The target was the bacterial small ribosomal subunit protein uS8.

Target sequence: MPVTDSIADFITRIRNAGSAKNKTTDIPYTRVRENLSKLLLEKGYIKNYTVITSEQFPFIRVELKYMQDGQHAIKEISRVSKPGRRVYQGKDIKRYLGGLGLFILSTSKGILTDKEAREQNVGGEVLFRIY

Starting binder sequence: MSDYKTVYRVFLKLARIFKKEGFYGQSDGYEDRAEYIKGKKISAKDYEELIKLFKEAARNFLGEDRREIERLVRELERELRRLQ

Modelled complex:
Amino acid sequence: MPVTDSIADFITRIRNAGSAKNKTTDIPYTRVRENLSKLLLEKGYIKNYTVITSEQFPFIRVELKYMQDGQHAIKEISRVSKPGRRVYQGKDIKRYLGGLGLFILSTSKGILTDKEAREQNVGGEVLFRIY
Amino acid sequence: MSDYKTVYRVFLKLARIFKKEGFYGQSDGYEDRAEYIKGKKISAKDYEELIKLFKEAARNFLGEDRREIERLVRELERELRRLQ
């Protein structure tokens, strides 16, 4: 069954694996998913990721990250813009949770956090939010 | 209203704890909040919201990190009492 929203599937796989307290989750490879994994690693929401190309179908092995009390490091990850209902923000990018969480945007300058988009004075499509 | 200095210091200390543990996004968020409140007055409502936030954050940590955050919460509670 083909996936109609690759980003929603990506964040759902990560959320479910974290809820199950799994060490890793394997997600079918796309370039966008690799870029999102890199961003999550840079912000400390995942422990690591590895692109595995030795198999017939490449995948990303995401290593989940947990707080000291054992709870998933990602408290919320939710799709915002959807194929049937796109959501955009202009250059005055709003903060998520007063700055404690992040909006992730697709912009003319690439995939950026709300903070990066504000610094670069660009708006874009709000892909998802994370806390 | 009180000045920003206690809240500024508390945000920076919380950012340090999160950064030490590798939670760079949340650490950056606390540093951004610290810069935003410089030079501003802090209301009792602001203290109430911050106390709730930090109590929730403390529950995610163990040992000395948790005790340090709990100490920061008590500092904020003292400042709130002074405004009442």
């Amino acid at each position: 069954m083909p996936v109609t929203d690759s980003i929603a599937d990506f964040i759902t796989r990560i959320r479910n694996a974290g809820s199950a307290k799994n060490k890793t989750t394997d997600i079918p490879y796309t370039r966008v998913r690799e870029n999102l994994s890199k961003l999550l690693l840079e912000k400390g929401y995942i422990k690591n990721y590895t692109v595995i190309t030795s198999e017939q179908f490449p995948f990303i092995r995401v290593e989940l990250k947990y707080m000291q009390d054992g709870q998933h490091a990602i408290k919320e990850i939710s799709r915002v813009s959807k194929p049937g209902r796109r959501v955009y923000q202009g250059k005055d990018i709003k903060r998520y949770l007063g700055g404690l969480g992040l909006f992730i945007l697709s912009t003319s300058k690439g995939i950026l956090t709300d903070k990066e988009a504000r610094e670069q004075n660009v708006g874009g499509e709000v892909l998802f939010r994370i806390y | 209203m009180s000045d920003y200095k206690t809240v500024y210091r508390v945000f920076l200390k919380l950012a340090r704890i999160f950064k030490k543990e590798g939670f760079y996004g949340q650490s950056d968020g606390y540093e951004d909040r610290a810069e935003y409140i410089k030079g501003k007055k802090i209301s009792a409502k602001d203290y109430e919201e911050l106390i709730k936030l930090f109590k929730e954050a403390a529950r995610n940590f163990l040992g000395e990190d948790r005790r340090e955050i709990e100490r920061l919460v008590r500092e904020l509670e003292r400042e709130l009492r002074r405004l009442q």

All structures and binding outcomes described here were predicted by computation, and none was measured.

With R59K, the first trial, the predicted affinity of the binder stayed about where it was. Arginine and lysine alike only grazed target Asp69 from the binder's third helix, so the exchange preserved both charge and a marginal contact. The starting design remained the parent.

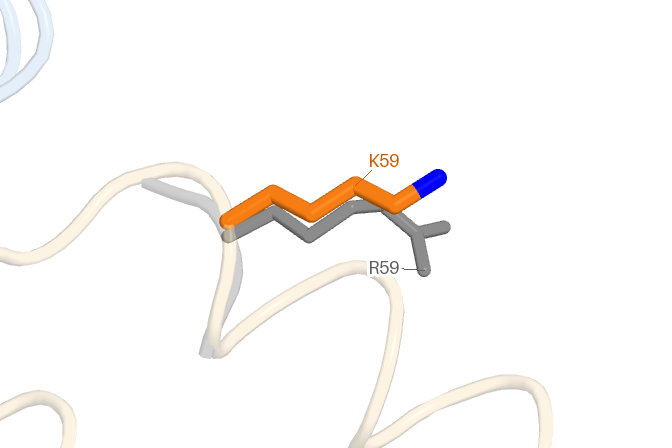
R59K, with the old side chain gray and the new one orange; target residues, blue in close-ups, are too distant to appear here. These views use one predicted model apiece and draw its polar contacts as dashes; a bond that most other predictions lack is treated as absent in the text.

Model output for G29M+N60Y indicated improved binding. In the binder's second helix, Gly29 had scarcely reached the target, whereas Met29 lay against target Leu100, Gly101 and Leu102, plausibly covering a hydrophobic patch. Binder Tyr60 rested on target Met67 and Lys75 but lacked the hydrogen bonds of Asn60. Neither mutation was tested alone, and both entered the new parent.

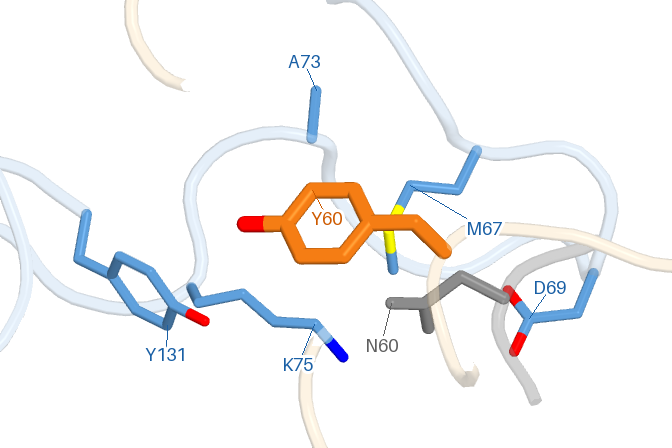
N60Y, with target Met67, Asp69, Ala73, Lys75 and Tyr131.

In the prediction, the G25Y mutant looked like a large step backward. Binder Gly25 had formed a main-chain hydrogen bond with target Lys43, and the mutant could not be placed reliably on the target. So close an approach of two backbones probably left no room for an aromatic ring.

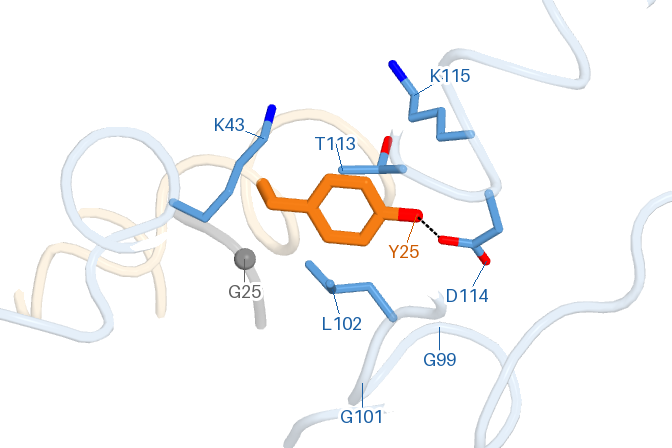
G25Y, with target Lys43, Leu102, Lys115 and nearby residues.

With Y24E+M29E, predicted affinity fell sharply. Binder Glu24 lost the packing and backbone hydrogen bond that Tyr24 had made with target Lys43. Binder Glu29 left the Leu100 patch of the target for salt bridges with its Arg95 and Arg118, and the binder shifted. The new charge pairs apparently could not replace what was lost.

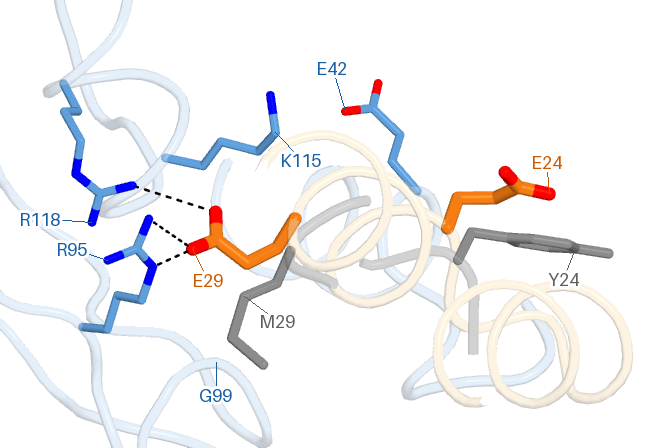
Y24E+M29E near target Glu42, Arg95 and Arg118, with the parent superposed on the new pose.

For R33L, the model reported improved binding. Binder Arg33 had hydrogen-bonded to the target backbone at Tyr96, Leu97 and Gly99; Leu33 instead nestled against target Tyr96 and Leu100, a surface likely better suited to a compact nonpolar group. The binder repositioned, bringing its Tyr36 to target Gln89 and Gly90 and its Lys40 to target Lys91. This mutant became the parent.

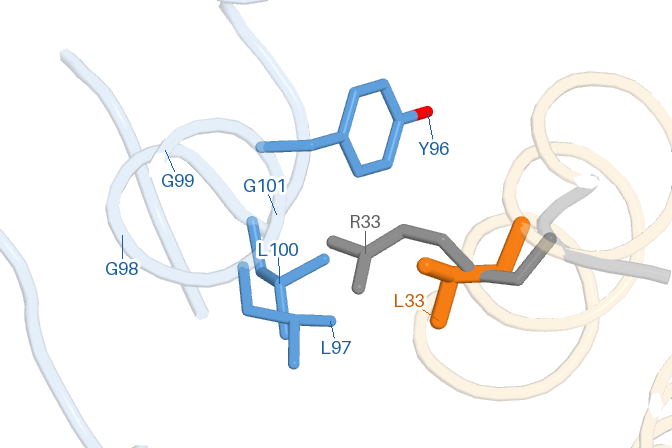
R33L, with the target segment from Tyr96 to Gly101.

The R59Y mutant looked like a step backward in modelled binding. In this parent, unlike the starting design, binder Arg59 formed a salt bridge with target Asp69, leaned on Met67 and bonded to the backbone of Gln68. Tyrosine kept no stable contact, and loss of the charge pair may have contributed.

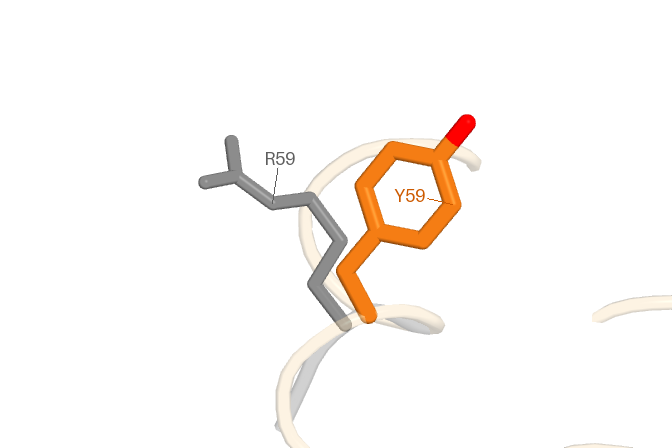
R59Y, with the parent superposed on the new pose and no target residue near enough to draw.

With Q26V, computed affinity fell. Binder Gln26 had lain against target Tyr45, which the shorter valine hardly reached. A β-branched residue also tends to sit poorly in a helix, so either reach or helix stability could have been responsible.

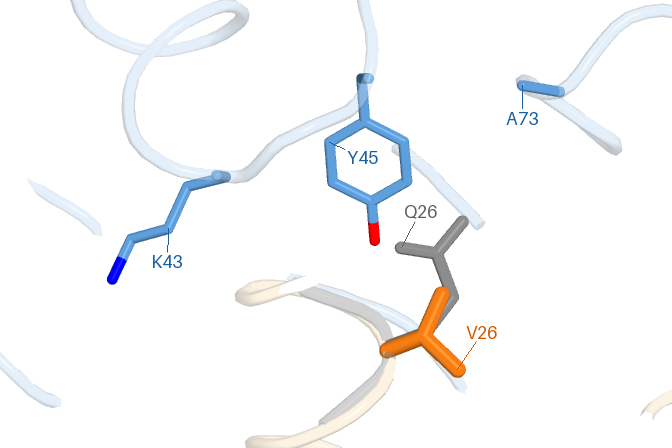
Q26V, with target Lys43, Tyr45 and Ala73.

Model output for L33Q+K41L+Y60F indicated impaired binding. Binder Gln33 stayed on target Leu100 but traded packing against Tyr96 for a hydrogen bond to its backbone. Binder Phe60 lost the bond from Tyr60 to the backbone of target Ala73, while binder position 41 was peripheral before and after. The pose moved and binder Tyr36 lost contacts, but no single mutation could be blamed.

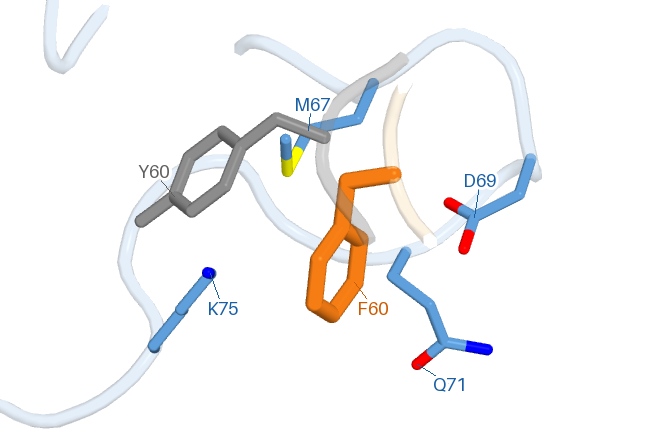
Y60F near target Met67, Asp69, Gln71 and Lys75, with the parent superposed on the new pose.

The Q26H+K40Q+Y60N mutant looked like an improvement in predicted binding. Binder His26 retained target Tyr45, reached Met67 and Tyr131 as well, and hydrogen-bonded to the backbone of Ala73. The restored binder Asn60 again bonded to target Lys75 and the main chain of Gln68 and Asp69, while binder Gln40 touched target Lys91 as lysine had, without the like charge. Their contributions were not separated, and all three passed into the new parent.

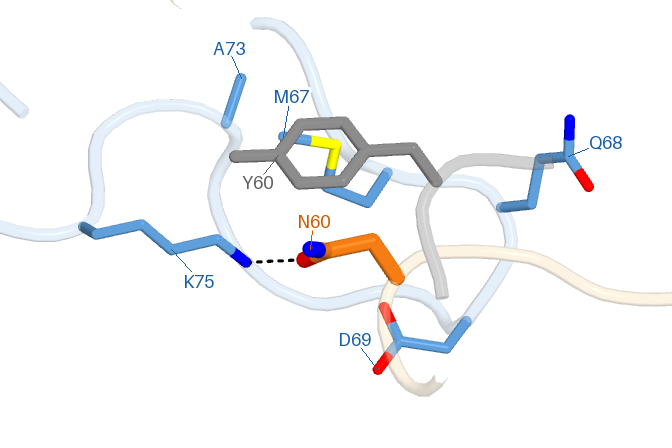
Y60N, with target Met67, Gln68, Asp69, Ala73 and Lys75.

With H26Y+L33Y, expected affinity fell. Binder Tyr26 added hydrogen bonds to the target backbone at Lys75 and Tyr131, and binder Tyr33 did so at Gly99 and Gly101. However, position 33 no longer lay against target Tyr96, and binder Met29 came off target Leu100. The extra polar contacts may not have repaid the disturbed hydrophobic packing.

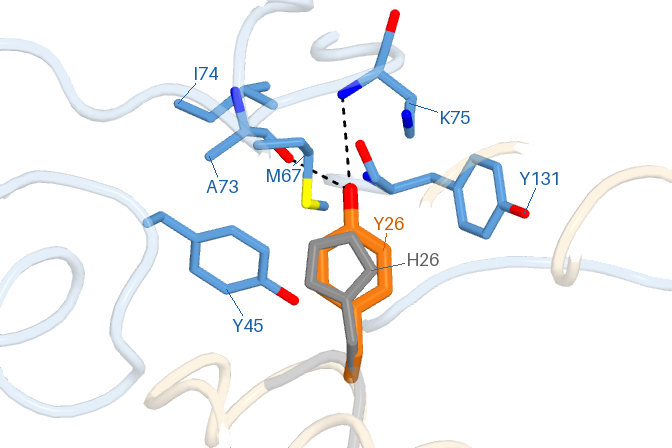
H26Y, with target Tyr45, Met67, Ala73, Lys75 and Tyr131.

For Y24E+M29E+Q40K, the model reported severely impaired binding. This time binder Glu24 held on to target Lys43, and binder Glu29 stayed against target Leu100 and Gly101, though it lost Tyr131. Binder Lys40 made no lasting contact. These modest changes hardly explained so large a drop; the cost of burying a carboxylate on a nonpolar patch was one possible cause.

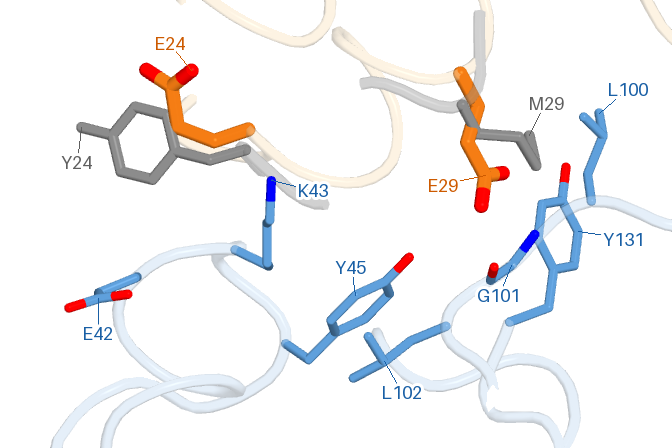
Y24E+M29E, with target Lys43, Leu100, Gly101, Tyr131 and their neighbors.

The F18E+Y36F mutant looked like a major setback in the prediction, and no reliable complex emerged. In the parent, binder Tyr36 had bonded to the backbone of target Gly90 and covered Ile93 and Tyr96, whereas binder Phe18 only brushed target Met67. A charge at position 18 might have disrupted the binder's own core, although that mutation was not isolated.

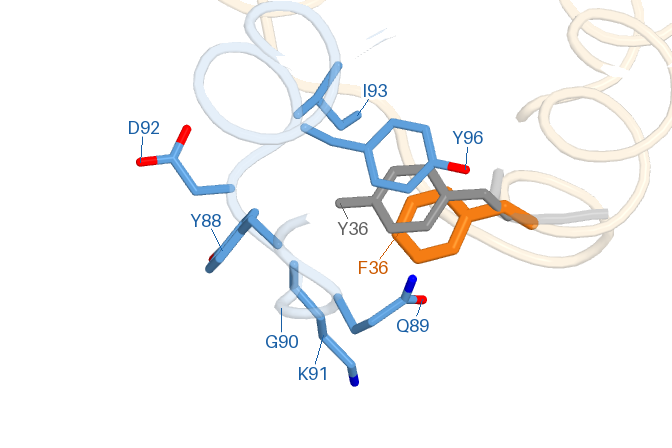
Y36F near target Gly90, Ile93 and Tyr96, with the mutant superposed on the parent's pose.

With Y36L+R59H, predicted affinity was essentially unchanged, and the parent was kept. Binder Leu36 retained only target Tyr96, giving up Gly90 and Ile93, and binder His59 was as marginal to target Asp69 as Arg59 had become. The hydrogen bond from Tyr36 thus seemed dispensable, which added to the suspicion on F18E in the preceding trial.

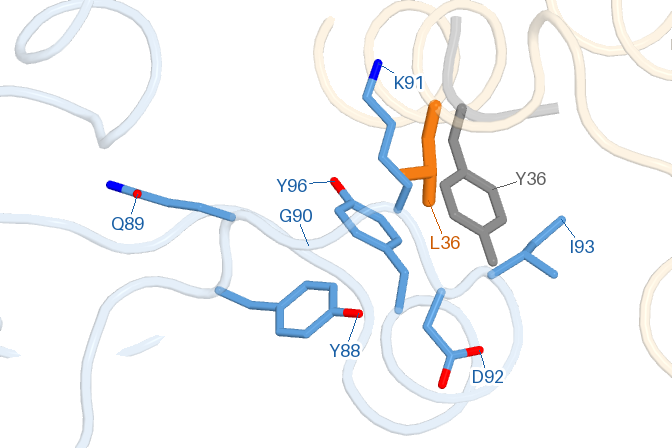
Y36L, with target Tyr88 through Ile93 and Tyr96.

Model output for F23H+G25T+L50I indicated greatly impaired binding, with no dependable placement of the binder. Its Phe23 had rested on target Lys65, Met67 and Ala73, while its Leu50 had only skirted target Ile93 and Leu97. Crowding by binder Thr25 beside target Lys43 would agree with the G25Y result, but the other mutations could also have contributed.

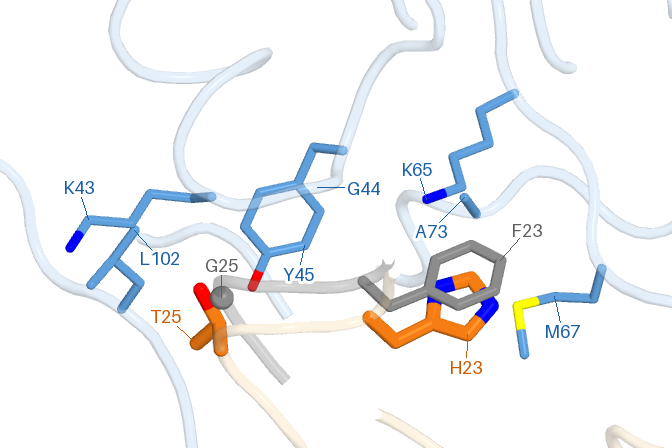
F23H+G25T, with target Lys43, Lys65, Met67, Ala73 and nearby residues.

The Y24R+I42R mutant looked like a step backward in computed binding. Binder Arg24 preserved the packing and backbone bond with target Lys43, and binder position 42 lost only a glancing contact with target Ile93. The contacts offered little explanation, though a positive charge beside Lys43 may have been unfavorable.

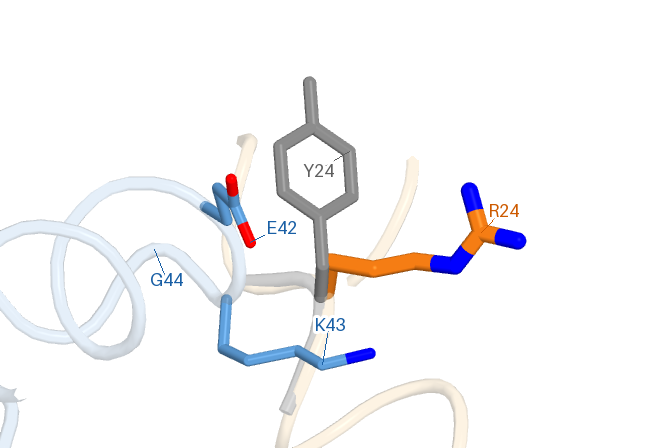
Y24R, with target Glu42, Lys43 and Gly44.

With E21K, modelled affinity stayed roughly level, and the parent was retained. Binder Glu21, in the first helix, had hydrogen-bonded to target Gln68, which lysine merely grazed. That bond seemed to matter little, perhaps because other binder residues also held Gln68.

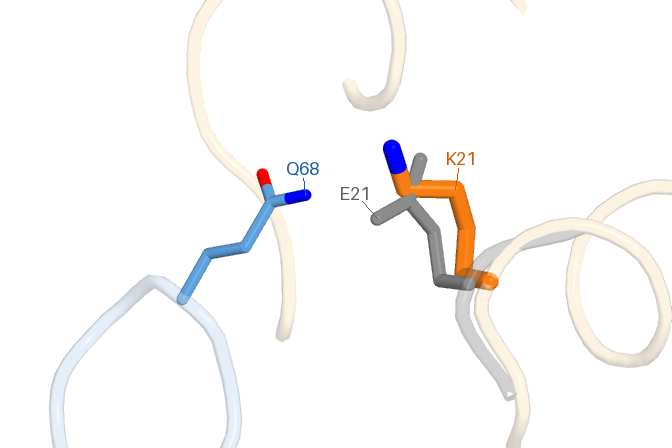
E21K, with target Gln68.

For F23H+Y30Q, the model reported impaired binding. In the loop before the binder's second helix, His23 stayed against target Lys65 and Met67 but lost Ala73. Binder Tyr30 had hardly met target Tyr131, and glutamine made no consistent contact. The smaller, more polar ring at position 23 was a plausible cause, though not an isolated one.

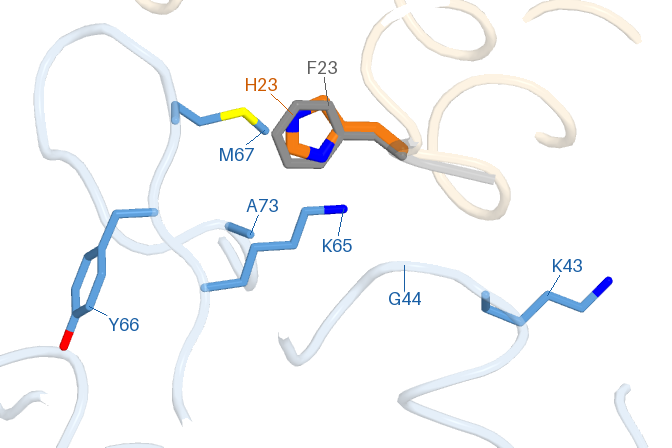
F23H, with target Lys65, Met67, Ala73 and their neighbors.

The F23L+F61Y mutant looked like a large step backward in predicted binding. Like histidine, leucine at binder position 23 failed to reach target Ala73. Binder Tyr61 largely withdrew from target Gln68, against which Phe61 had lain, and binder His26 lost target Met67. Together the mutations appeared to loosen the fit around this target loop.

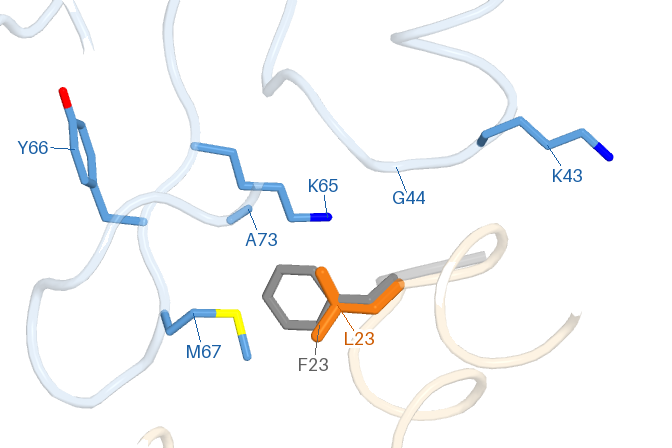
F23L, with target Lys65, Met67, Ala73 and their neighbors.

With H26I, predicted affinity fell. Binder Ile26 kept only target Tyr45, losing Met67, Tyr131 and the hydrogen bond to the Ala73 backbone. This single mutation supported a contribution from histidine itself and, like Q26V, suggested that a β-branched aliphatic residue suited the site poorly.

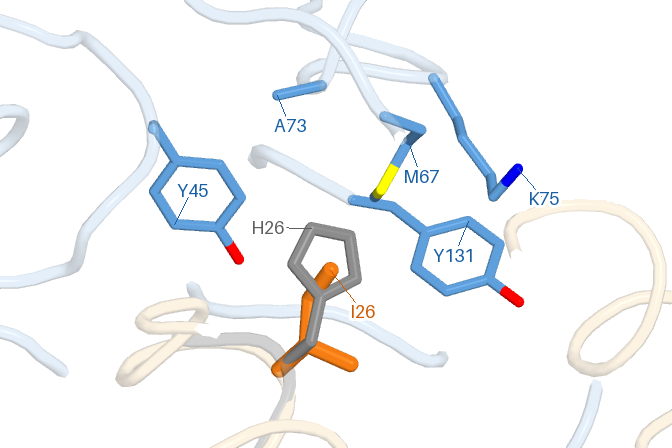
H26I, with target Tyr45, Met67, Ala73, Lys75 and Tyr131.

The best design was the parent established in the ninth trial. It differed from the start by Q26H+G29M+R33L+K40Q, position 60 having returned to asparagine. It was predicted to bind far better than the starting design, with a confidently modelled interface.

Final binder sequence: MSDYKTVYRVFLKLARIFKKEGFYGHSDMYEDLAEYIKGQKISAKDYEELIKLFKEAARNFLGEDRREIERLVRELERELRRLQ

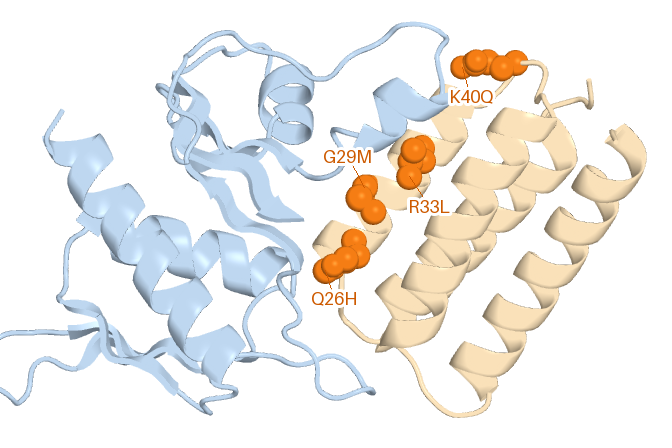
The final complex, with the target pale blue, the binder pale orange and side chains that differ from the start as orange spheres.

Overall, the predictions favored a binder whose second helix presented nonpolar side chains to the target surface around Tyr96 and Leu100: methionine at position 29 and leucine at 33, with tyrosine or apparently leucine at 36. Earlier in that helix, they favored glycine at 25, against the backbone of target Lys43, and histidine at 26, which combined packing among target Tyr45, Met67 and Tyr131 with a hydrogen bond. The target loop from Lys65 to Asp69 was best held by binder Phe23 and Phe61, alongside hydrogen bonds from Asn60. Single mutations supported the choices at 25, 26 and 33; the others rested on combined mutations.

The predictions disfavored bulk at binder position 25 and β-branched residues at 26. Less certainly, they disfavored charge at 18, 24 or 29, polar residues at 33, and smaller replacements for Phe23. Binder position 21 tolerated a charge reversal, and 59 tolerated change when it lay at the margin of the interface. New hydrogen bonds or salt bridges brought no predicted benefit where they displaced the hydrophobic packing around target Tyr96 and Leu100.